# Substitutions in a minibinder against a Gp49 family protein

The target is a Gp49 family protein from Bacteroidales: MITVTKEDVLANMQDVIVRTVMEFDKPCTYVTVRMKNGFTLRESTTCVDPANYSEEIGKEICLRKIEDKVWFLLGYALQDKHPINQTFKDRLINEQQDLAEKLSKLCAFVDTPKFEEVVKDEHQRDLLLQQREHMGEYLNILNQRIEVLK

The starting binder is: ESIFEKLAQAETKNPQKVGKAIAKGLGFSEKFEKMSLKELAKKLANFGDLGEKDFIKVYNQLVAEGLGDVL

Structure prediction before any mutation:
Amino acid sequence: MITVTKEDVLANMQDVIVRTVMEFDKPCTYVTVRMKNGFTLRESTTCVDPANYSEEIGKEICLRKIEDKVWFLLGYALQDKHPINQTFKDRLINEQQDLAEKLSKLCAFVDTPKFEEVVKDEHQRDLLLQQREHMGEYLNILNQRIEVLK
Amino acid sequence: ESIFEKLAQAETKNPQKVGKAIAKGLGFSEKFEKMSLKELAKKLANFGDLGEKDFIKVYNQLVAEGLGDVL
Repeated sequence: MITVTKEDVLANMQDVIVRTVMEFDKPCTYVTVRMKNGFTLRESTTCVDPANYSEEIGKEICLRKIEDKVWFLLGYALQDKHPINQTFKDRLINEQQDLAEKLSKLCAFVDTPKFEEVVKDEHQRDLLLQQREHMGEYLNILNQRIEVLK
Repeated sequence: ESIFEKLAQAETKNPQKVGKAIAKGLGFSEKFEKMSLKELAKKLANFGDLGEKDFIKVYNQLVAEGLGDVL
């Protein structure tokens, strides 16, 4: 069953920065959360009476507001992976485009001196070259399948 | 008049359970379940970002735990 869970949401809220910033002589709580993919969310809150300010409470208020945004974003991300209106032809074209891009990046990488500098294990280098060959064959087949549908 | 202002002055036989229900209703971490009811409610009343949606969540949690009489 494909769904967003509370565990997924919390896993995307583990990188947290909390700060109190004085604005117009009142403390304001600012919270920034970095999601697993590097996207950042931020929220803030302030108080009525500075003498009763609590950063811990402000943090929780901000985290709750960020949590709502994470639920929303993960819901969109899930739907983006499973689009309702995507036809079989659309999926095939997207697969071809994704493979072509990845193959182009791999080809560019293996054709530079950085290939041997970064990938120091000879067996891994051989596997990457084999991967390039198989990706090329796969891309050729996808191109033929798309041509038949035209 | 927020529900938290009323809760900060409420007399109850079980202030620990009421404070725990407030924290749980708002989705706060478990460490806030140990804060005194008066302190938690007073500090929450001090933030203007809590509104009707938050009041409903606390109200529902208190009723579900049989603590609605503090309202």

Nothing here is measured in a lab: the structures are computed, and each effect is judged from the predicted interface.

## Trial 1: Position 26

Phenylalanine goes in place of Leu26, a residue of the binder's second helix that grazes target Arg64. Predicted affinity decreases, and the starting design remains the parent. The variant cannot be placed reliably on the target, so no contacts explain the loss.

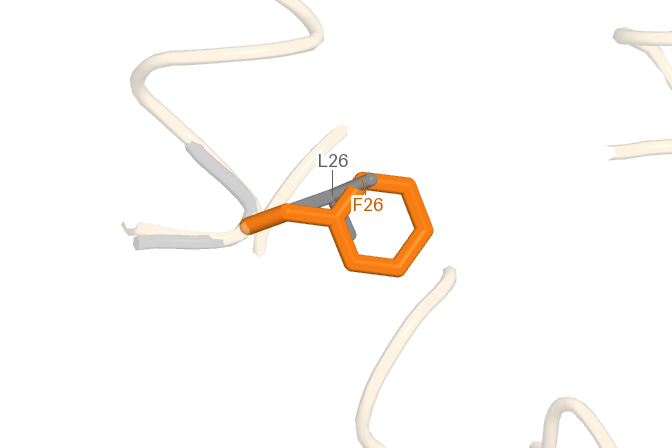
Phenylalanine (orange) in place of Leu26 (gray), with no target residue (otherwise blue) close enough to draw. Only one of the repeated predictions is pictured each time, with dashes for its possible hydrogen bonds; only those that persist from model to model count as bonds in the text.

## Trial 2: Position 42

Binder Lys42, in helix 4, rests against target Asn52 and hydrogen-bonds to it through the backbone. With glutamine in its place, predicted affinity is essentially unchanged, and the parent stays. Glutamine only brushes Asn52, suggesting that this contact contributes little.

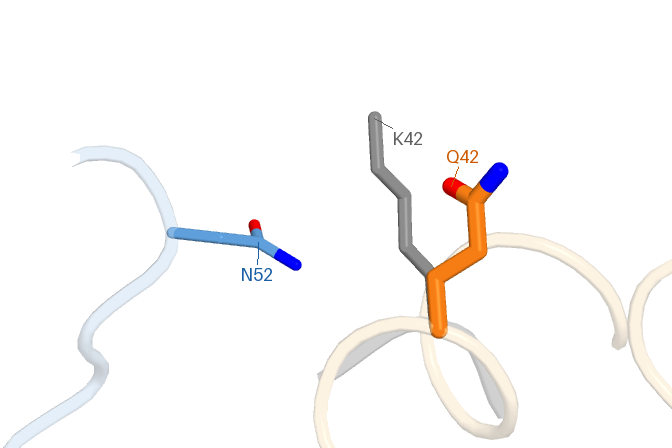
Glutamine in place of Lys42, beside target Asn52.

## Trial 3: Position 32

This trial puts histidine in place of Phe32, which reaches from helix 3 to target Glu56, Ile57 and Glu60. The modelled interaction holds about level, and histidine is not kept. It makes no lasting contact, but binder Phe28 and Met35 now meet target Ile61 and Ile57 respectively, which may compensate.

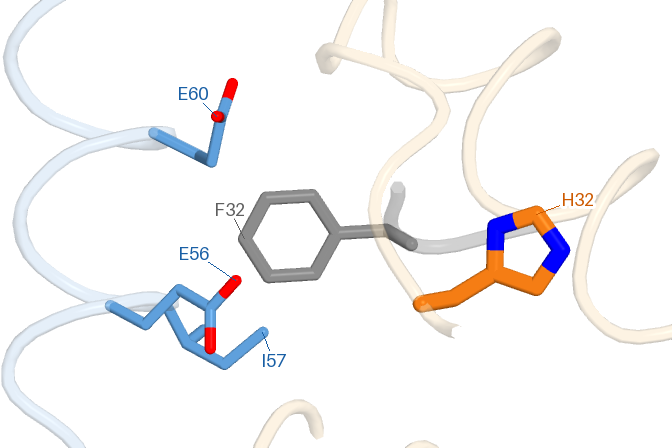
Histidine in place of Phe32, with target Glu56, Ile57 and Glu60.

## Trial 4: Position 32

Leucine in place of Phe32 removes the same ring from target Glu56, Ile57 and Glu60. Predicted affinity increases, and this becomes the parent. Leucine lies against Glu56, while binder Phe28 gains target Ile61 and Arg64, and binder Met35 gains Ile57. A smaller hydrophobic residue may let its neighbours settle onto the target helix while, unlike histidine, keeping a contact itself.

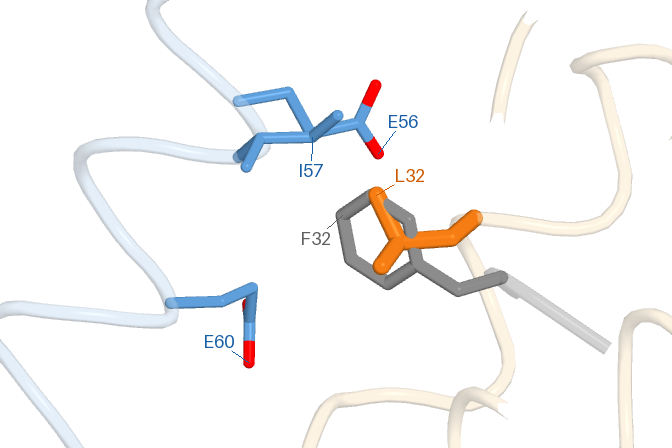
Leucine in place of Phe32, with target Glu56, Ile57 and Glu60.

## Trial 5: Position 26

The new parent receives phenylalanine in place of Leu26, whose backbone now hydrogen-bonds to target Arg64. The modelled interaction gets much weaker, so leucine stays. Again no dependable binding arrangement emerges; the ring may be too bulky for this part of helix 2 in either background.

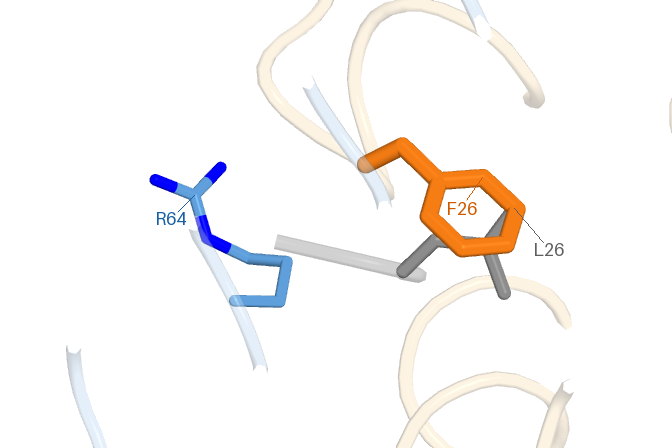
Phenylalanine in place of Leu26, near target Arg64.

## Trial 6: Position 28

Lysine goes in place of Phe28, a loop residue lying across target Glu60, Ile61 and Arg64. This substitution is expected to reduce affinity sharply and is dropped. The binder's position becomes uncertain, plausibly because a flexible, charged chain cannot replace a ring covering nonpolar surface.

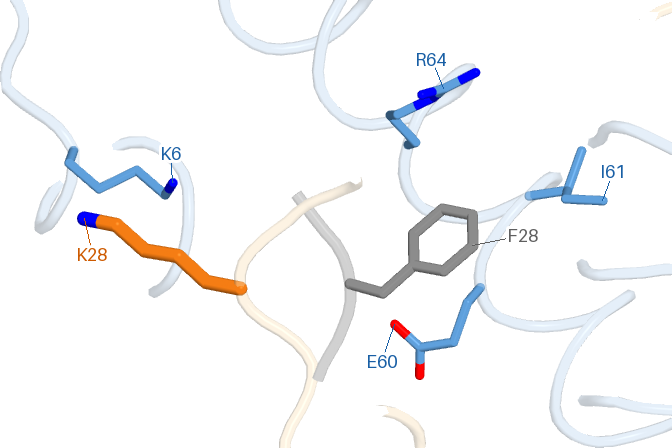
Lysine in place of Phe28, overlaid on the parent's pose, with target Lys6, Glu60, Ile61 and Arg64.

## Trial 7: Position 50

Leu50, in a binder loop, lightly contacts target Ile61 and Arg64. With asparagine in its place, predicted affinity decreases greatly, and the parent stands. There is no trustworthy complex to inspect, but leucine may support the loop through hydrophobic packing that an amide cannot supply.

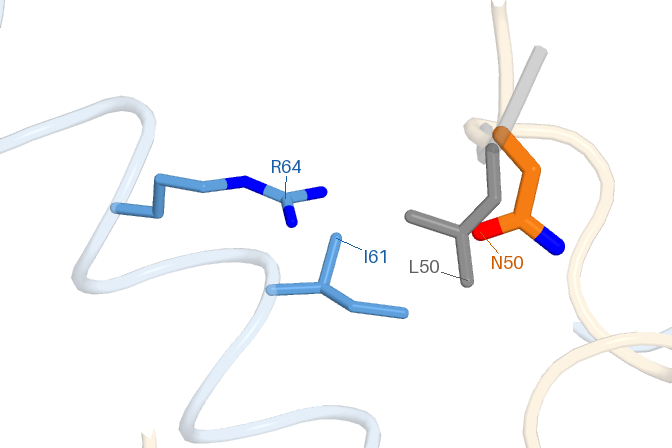
Asparagine in place of Leu50, with target Ile61 and Arg64.

## Trial 8: Position 28

Leucine in place of Phe28 swaps the ring on target Glu60, Ile61 and Arg64 for a branched chain. The modelled interaction gets weaker, and phenylalanine is retained. Leucine reaches only Glu60, so hydrophobicity without the ring's breadth seems insufficient.

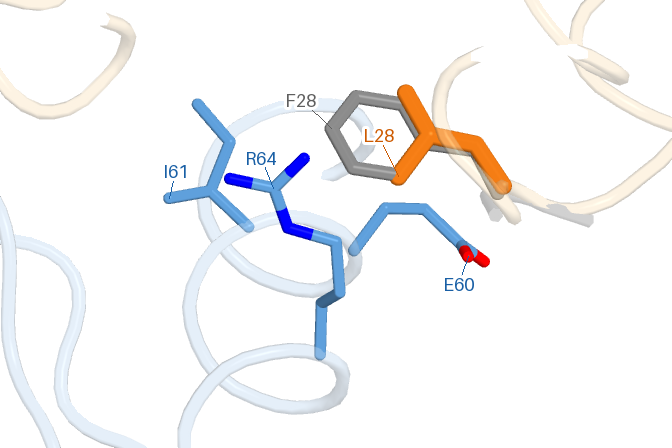
Leucine in place of Phe28, with target Glu60, Ile61 and Arg64.

## Trial 9: Position 40

Here lysine stands in place of Leu40, a helix 4 residue that just reaches target Ile57. Predicted affinity decreases steeply, and the substitution is discarded. The variant has no reliable placement. Since leucine's target contact is so light, the charge may instead disturb the binder's own core.

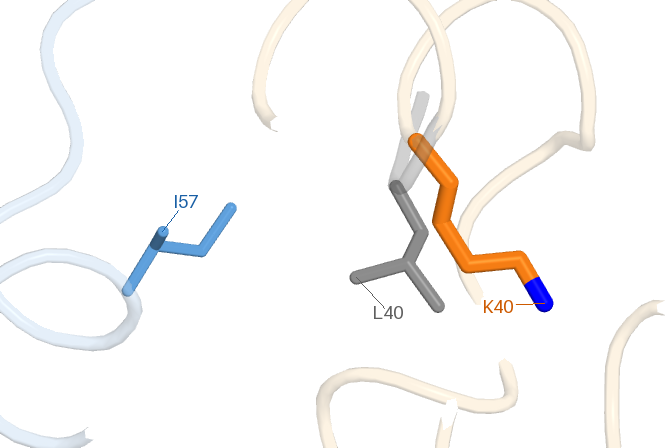
Lysine in place of Leu40, near target Ile57.

## Trial 10: Position 33

Alanine goes in place of Glu33, a helix 3 residue without a consistent target contact. The modelled interaction gets stronger, and alanine is carried forward. It has no consistent partner either, although binder Leu32 gains target Ile57 and binder Lys43 shifts from Ile57 to target Asn52. The benefit looks indirect, perhaps from a steadier helix or less negative charge near the target's glutamates.

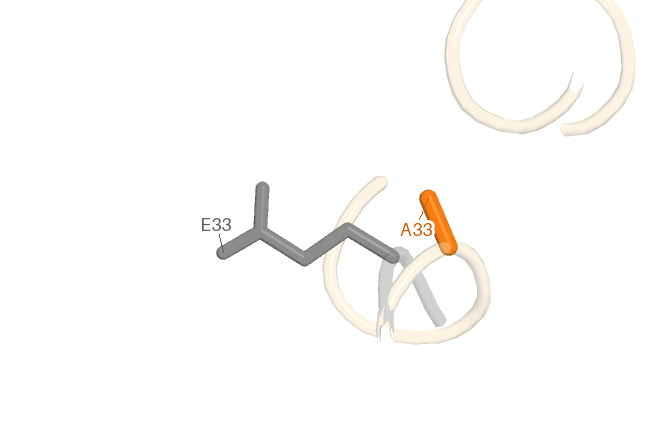
Alanine in place of Glu33, with no target residue close enough to draw.

## Trial 11: Position 47

Binder Phe47 projects from a loop against target Thr45, Thr46, Cys47, Tyr53, Ile57, Gly58 and Ile61. Tyrosine in its place is expected to enhance affinity, and this variant becomes the parent. The ring gives up Tyr53 and Gly58, keeps the others and adds a hydrogen bond to the backbone of target Ser54. That bond, presumably from the hydroxyl, is the likeliest source of the gain.

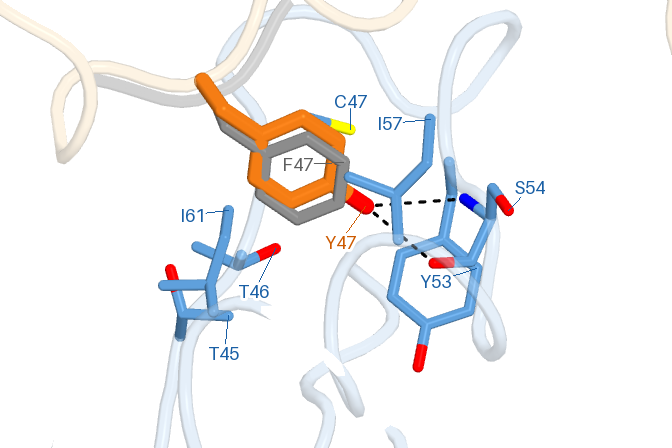
Tyrosine in place of Phe47, among target Thr45, Thr46, Cys47, Tyr53, Ser54, Ile57 and Ile61.

## Trial 12: Position 46

Serine goes in place of Asn46, in helix 4, which contacts target Cys47, Val48 and Asn52 and hydrogen-bonds to the target backbone at Val48 and Asp49. Predicted affinity hardly moves, so asparagine stays. Serine packs less but preserves the hydrogen bonds, which may be what matters here.

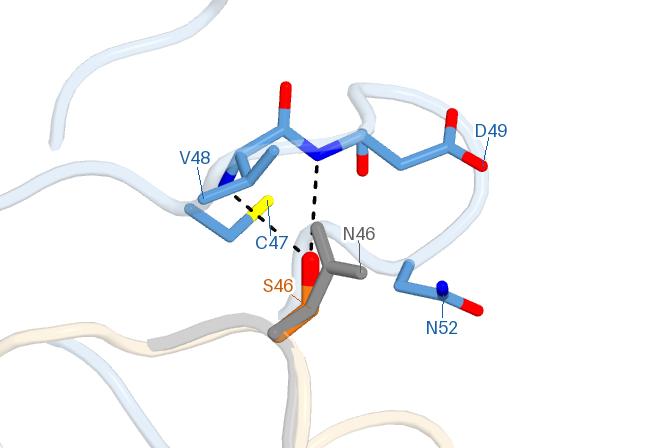
Serine in place of Asn46, with target Cys47, Val48, Asp49 and Asn52.

## Trial 13: Position 28

The current parent takes lysine in place of Phe28, whose ring still covers target Glu60, Ile61 and Arg64. The modelled interaction gets weaker, and lysine is rejected. This time contacts can be read: lysine merely skims Glu60, and binder Leu26 and Ser29 lose their backbone hydrogen bonds to the target. The ring apparently helps seat this whole stretch.

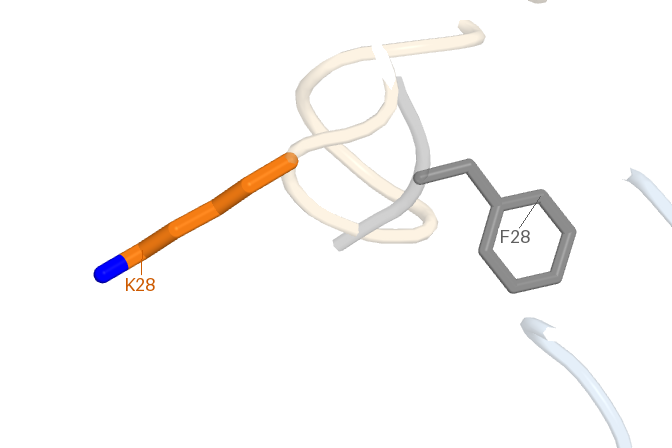
Lysine in place of Phe28, with the parent overlaid on the variant's pose and no target residue close enough to draw.

## Trial 14: Position 28

Tyrosine in place of Phe28 adds a hydroxyl to the ring on target Glu60, Ile61 and Arg64. Little change in affinity is predicted, and the parent is kept. All three contacts survive, though polar interactions around Arg64 rearrange, consistent with a need for an aromatic ring.

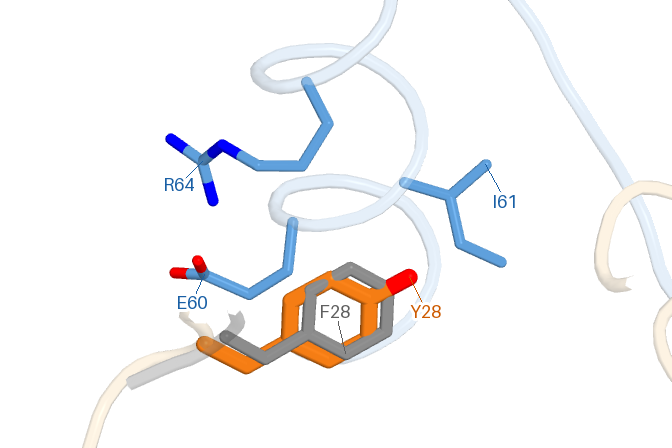
Tyrosine in place of Phe28, with target Glu60, Ile61 and Arg64.

## Trial 15: Position 49

The binder's loop residue Asp49 hydrogen-bonds to target Thr45, touches Ile61 and forms a salt bridge with Lys65. Glutamate in its place leaves the modelled interaction about as strong and is not adopted. All three interactions persist, so the carboxylate probably matters more than chain length.

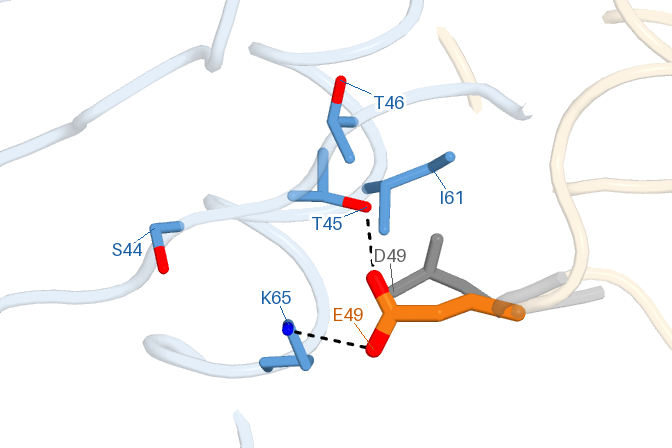
Glutamate in place of binder Asp49, with target Ser44, Thr45, Thr46, Ile61 and Lys65.

## Trial 16: Position 47

Valine goes in place of Tyr47, which contacts target Thr45, Thr46, Cys47, Ile57 and Ile61 and hydrogen-bonds to the Ser54 backbone. Predicted affinity decreases, and tyrosine stays. Valine retains only Ile61 and seems too short to fill the site.

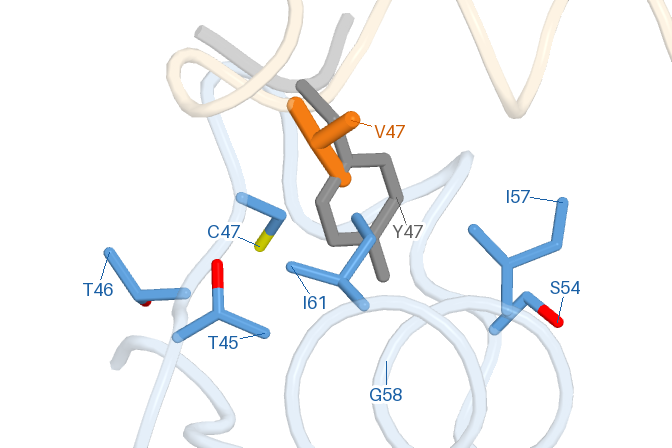
Valine in place of Tyr47, among target Thr45, Thr46, Cys47, Ser54, Ile57, Gly58 and Ile61.

## Trial 17: Position 47

Leucine in place of Tyr47 replaces the same ring, which spans the target from Thr45 to Ile61. The modelled interaction gets far weaker, leaving the parent unchanged. Leucine also touches only Ile61, and its neighbours' new hydrogen bonds to target Thr46 apparently cannot offset the missing ring. The contacts do not clearly explain why it fares worse than valine.

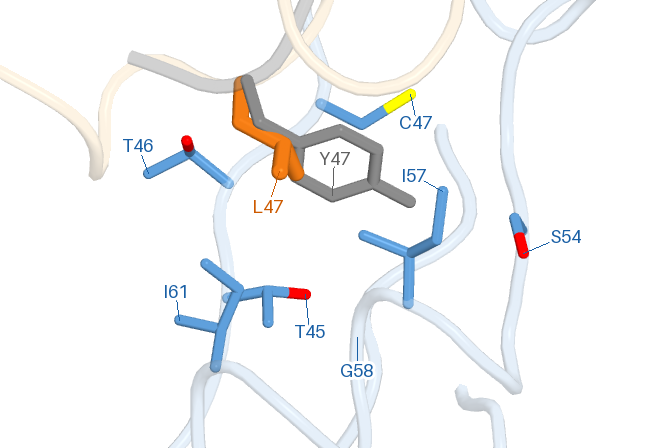
Leucine in place of Tyr47, among target Thr45, Thr46, Cys47, Ser54, Ile57, Gly58 and Ile61.

## Trial 18: Position 43

Arginine goes in place of Lys43, a helix 4 residue resting on target Asn52. No appreciable effect on affinity is predicted, so lysine remains. Arginine keeps Asn52, reaches target Ile57 and hydrogen-bonds to the backbone of target Tyr53. Ordering its long side chain may cost what those contacts gain.

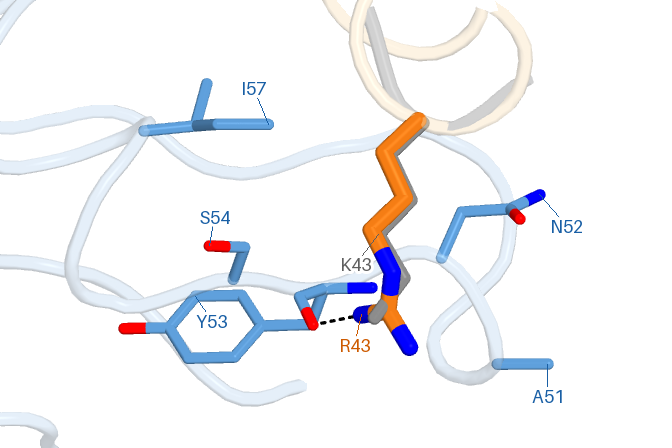
Arginine in place of Lys43, with target Ala51, Asn52, Tyr53, Ser54 and Ile57.

## The best design and what the target wants

The best design, from trial 11, has leucine in place of Phe32, alanine in place of Glu33 and tyrosine in place of Phe47. Its interface is confidently modelled, and its predicted affinity is far above that of the start.

Its sequence is: ESIFEKLAQAETKNPQKVGKAIAKGLGFSEKLAKMSLKELAKKLANYGDLGEKDFIKVYNQLVAEGLGDVL

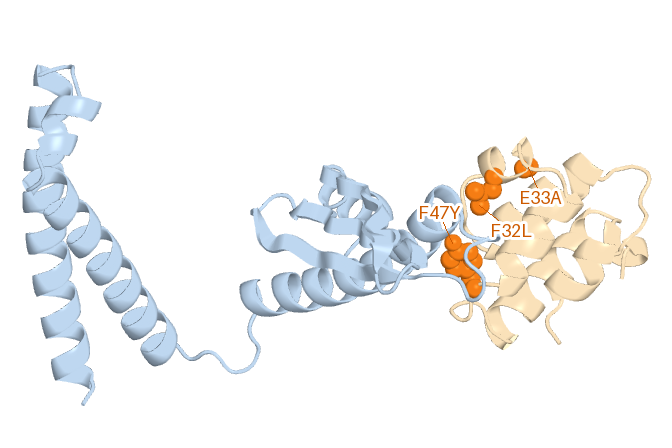
The final complex, with the target pale blue, the binder pale orange and the side chains that differ from the start as orange spheres.

The predictions favor two aromatic anchors on the binder. Position 28 takes phenylalanine or tyrosine across target Glu60, Ile61 and Arg64. Position 47 does best with tyrosine, which packs between the target's Thr45–Cys47 stretch and its helix while hydrogen-bonding to the Ser54 backbone.

Around these anchors, the favored binder has leucine at 32, alanine at 33, asparagine or serine at 46 to hydrogen-bond with the target loop, and either acidic residue at 49 facing target Thr45 and Lys65. The polar swaps tried at binder positions 42 and 43 make little difference.

The predictions argue against aliphatic replacements for either anchor, lysine at 28 and phenylalanine at 26. They also disfavor lysine in place of binder Leu40 and asparagine in place of Leu50, two leucines that appear to matter more than their light target contacts suggest.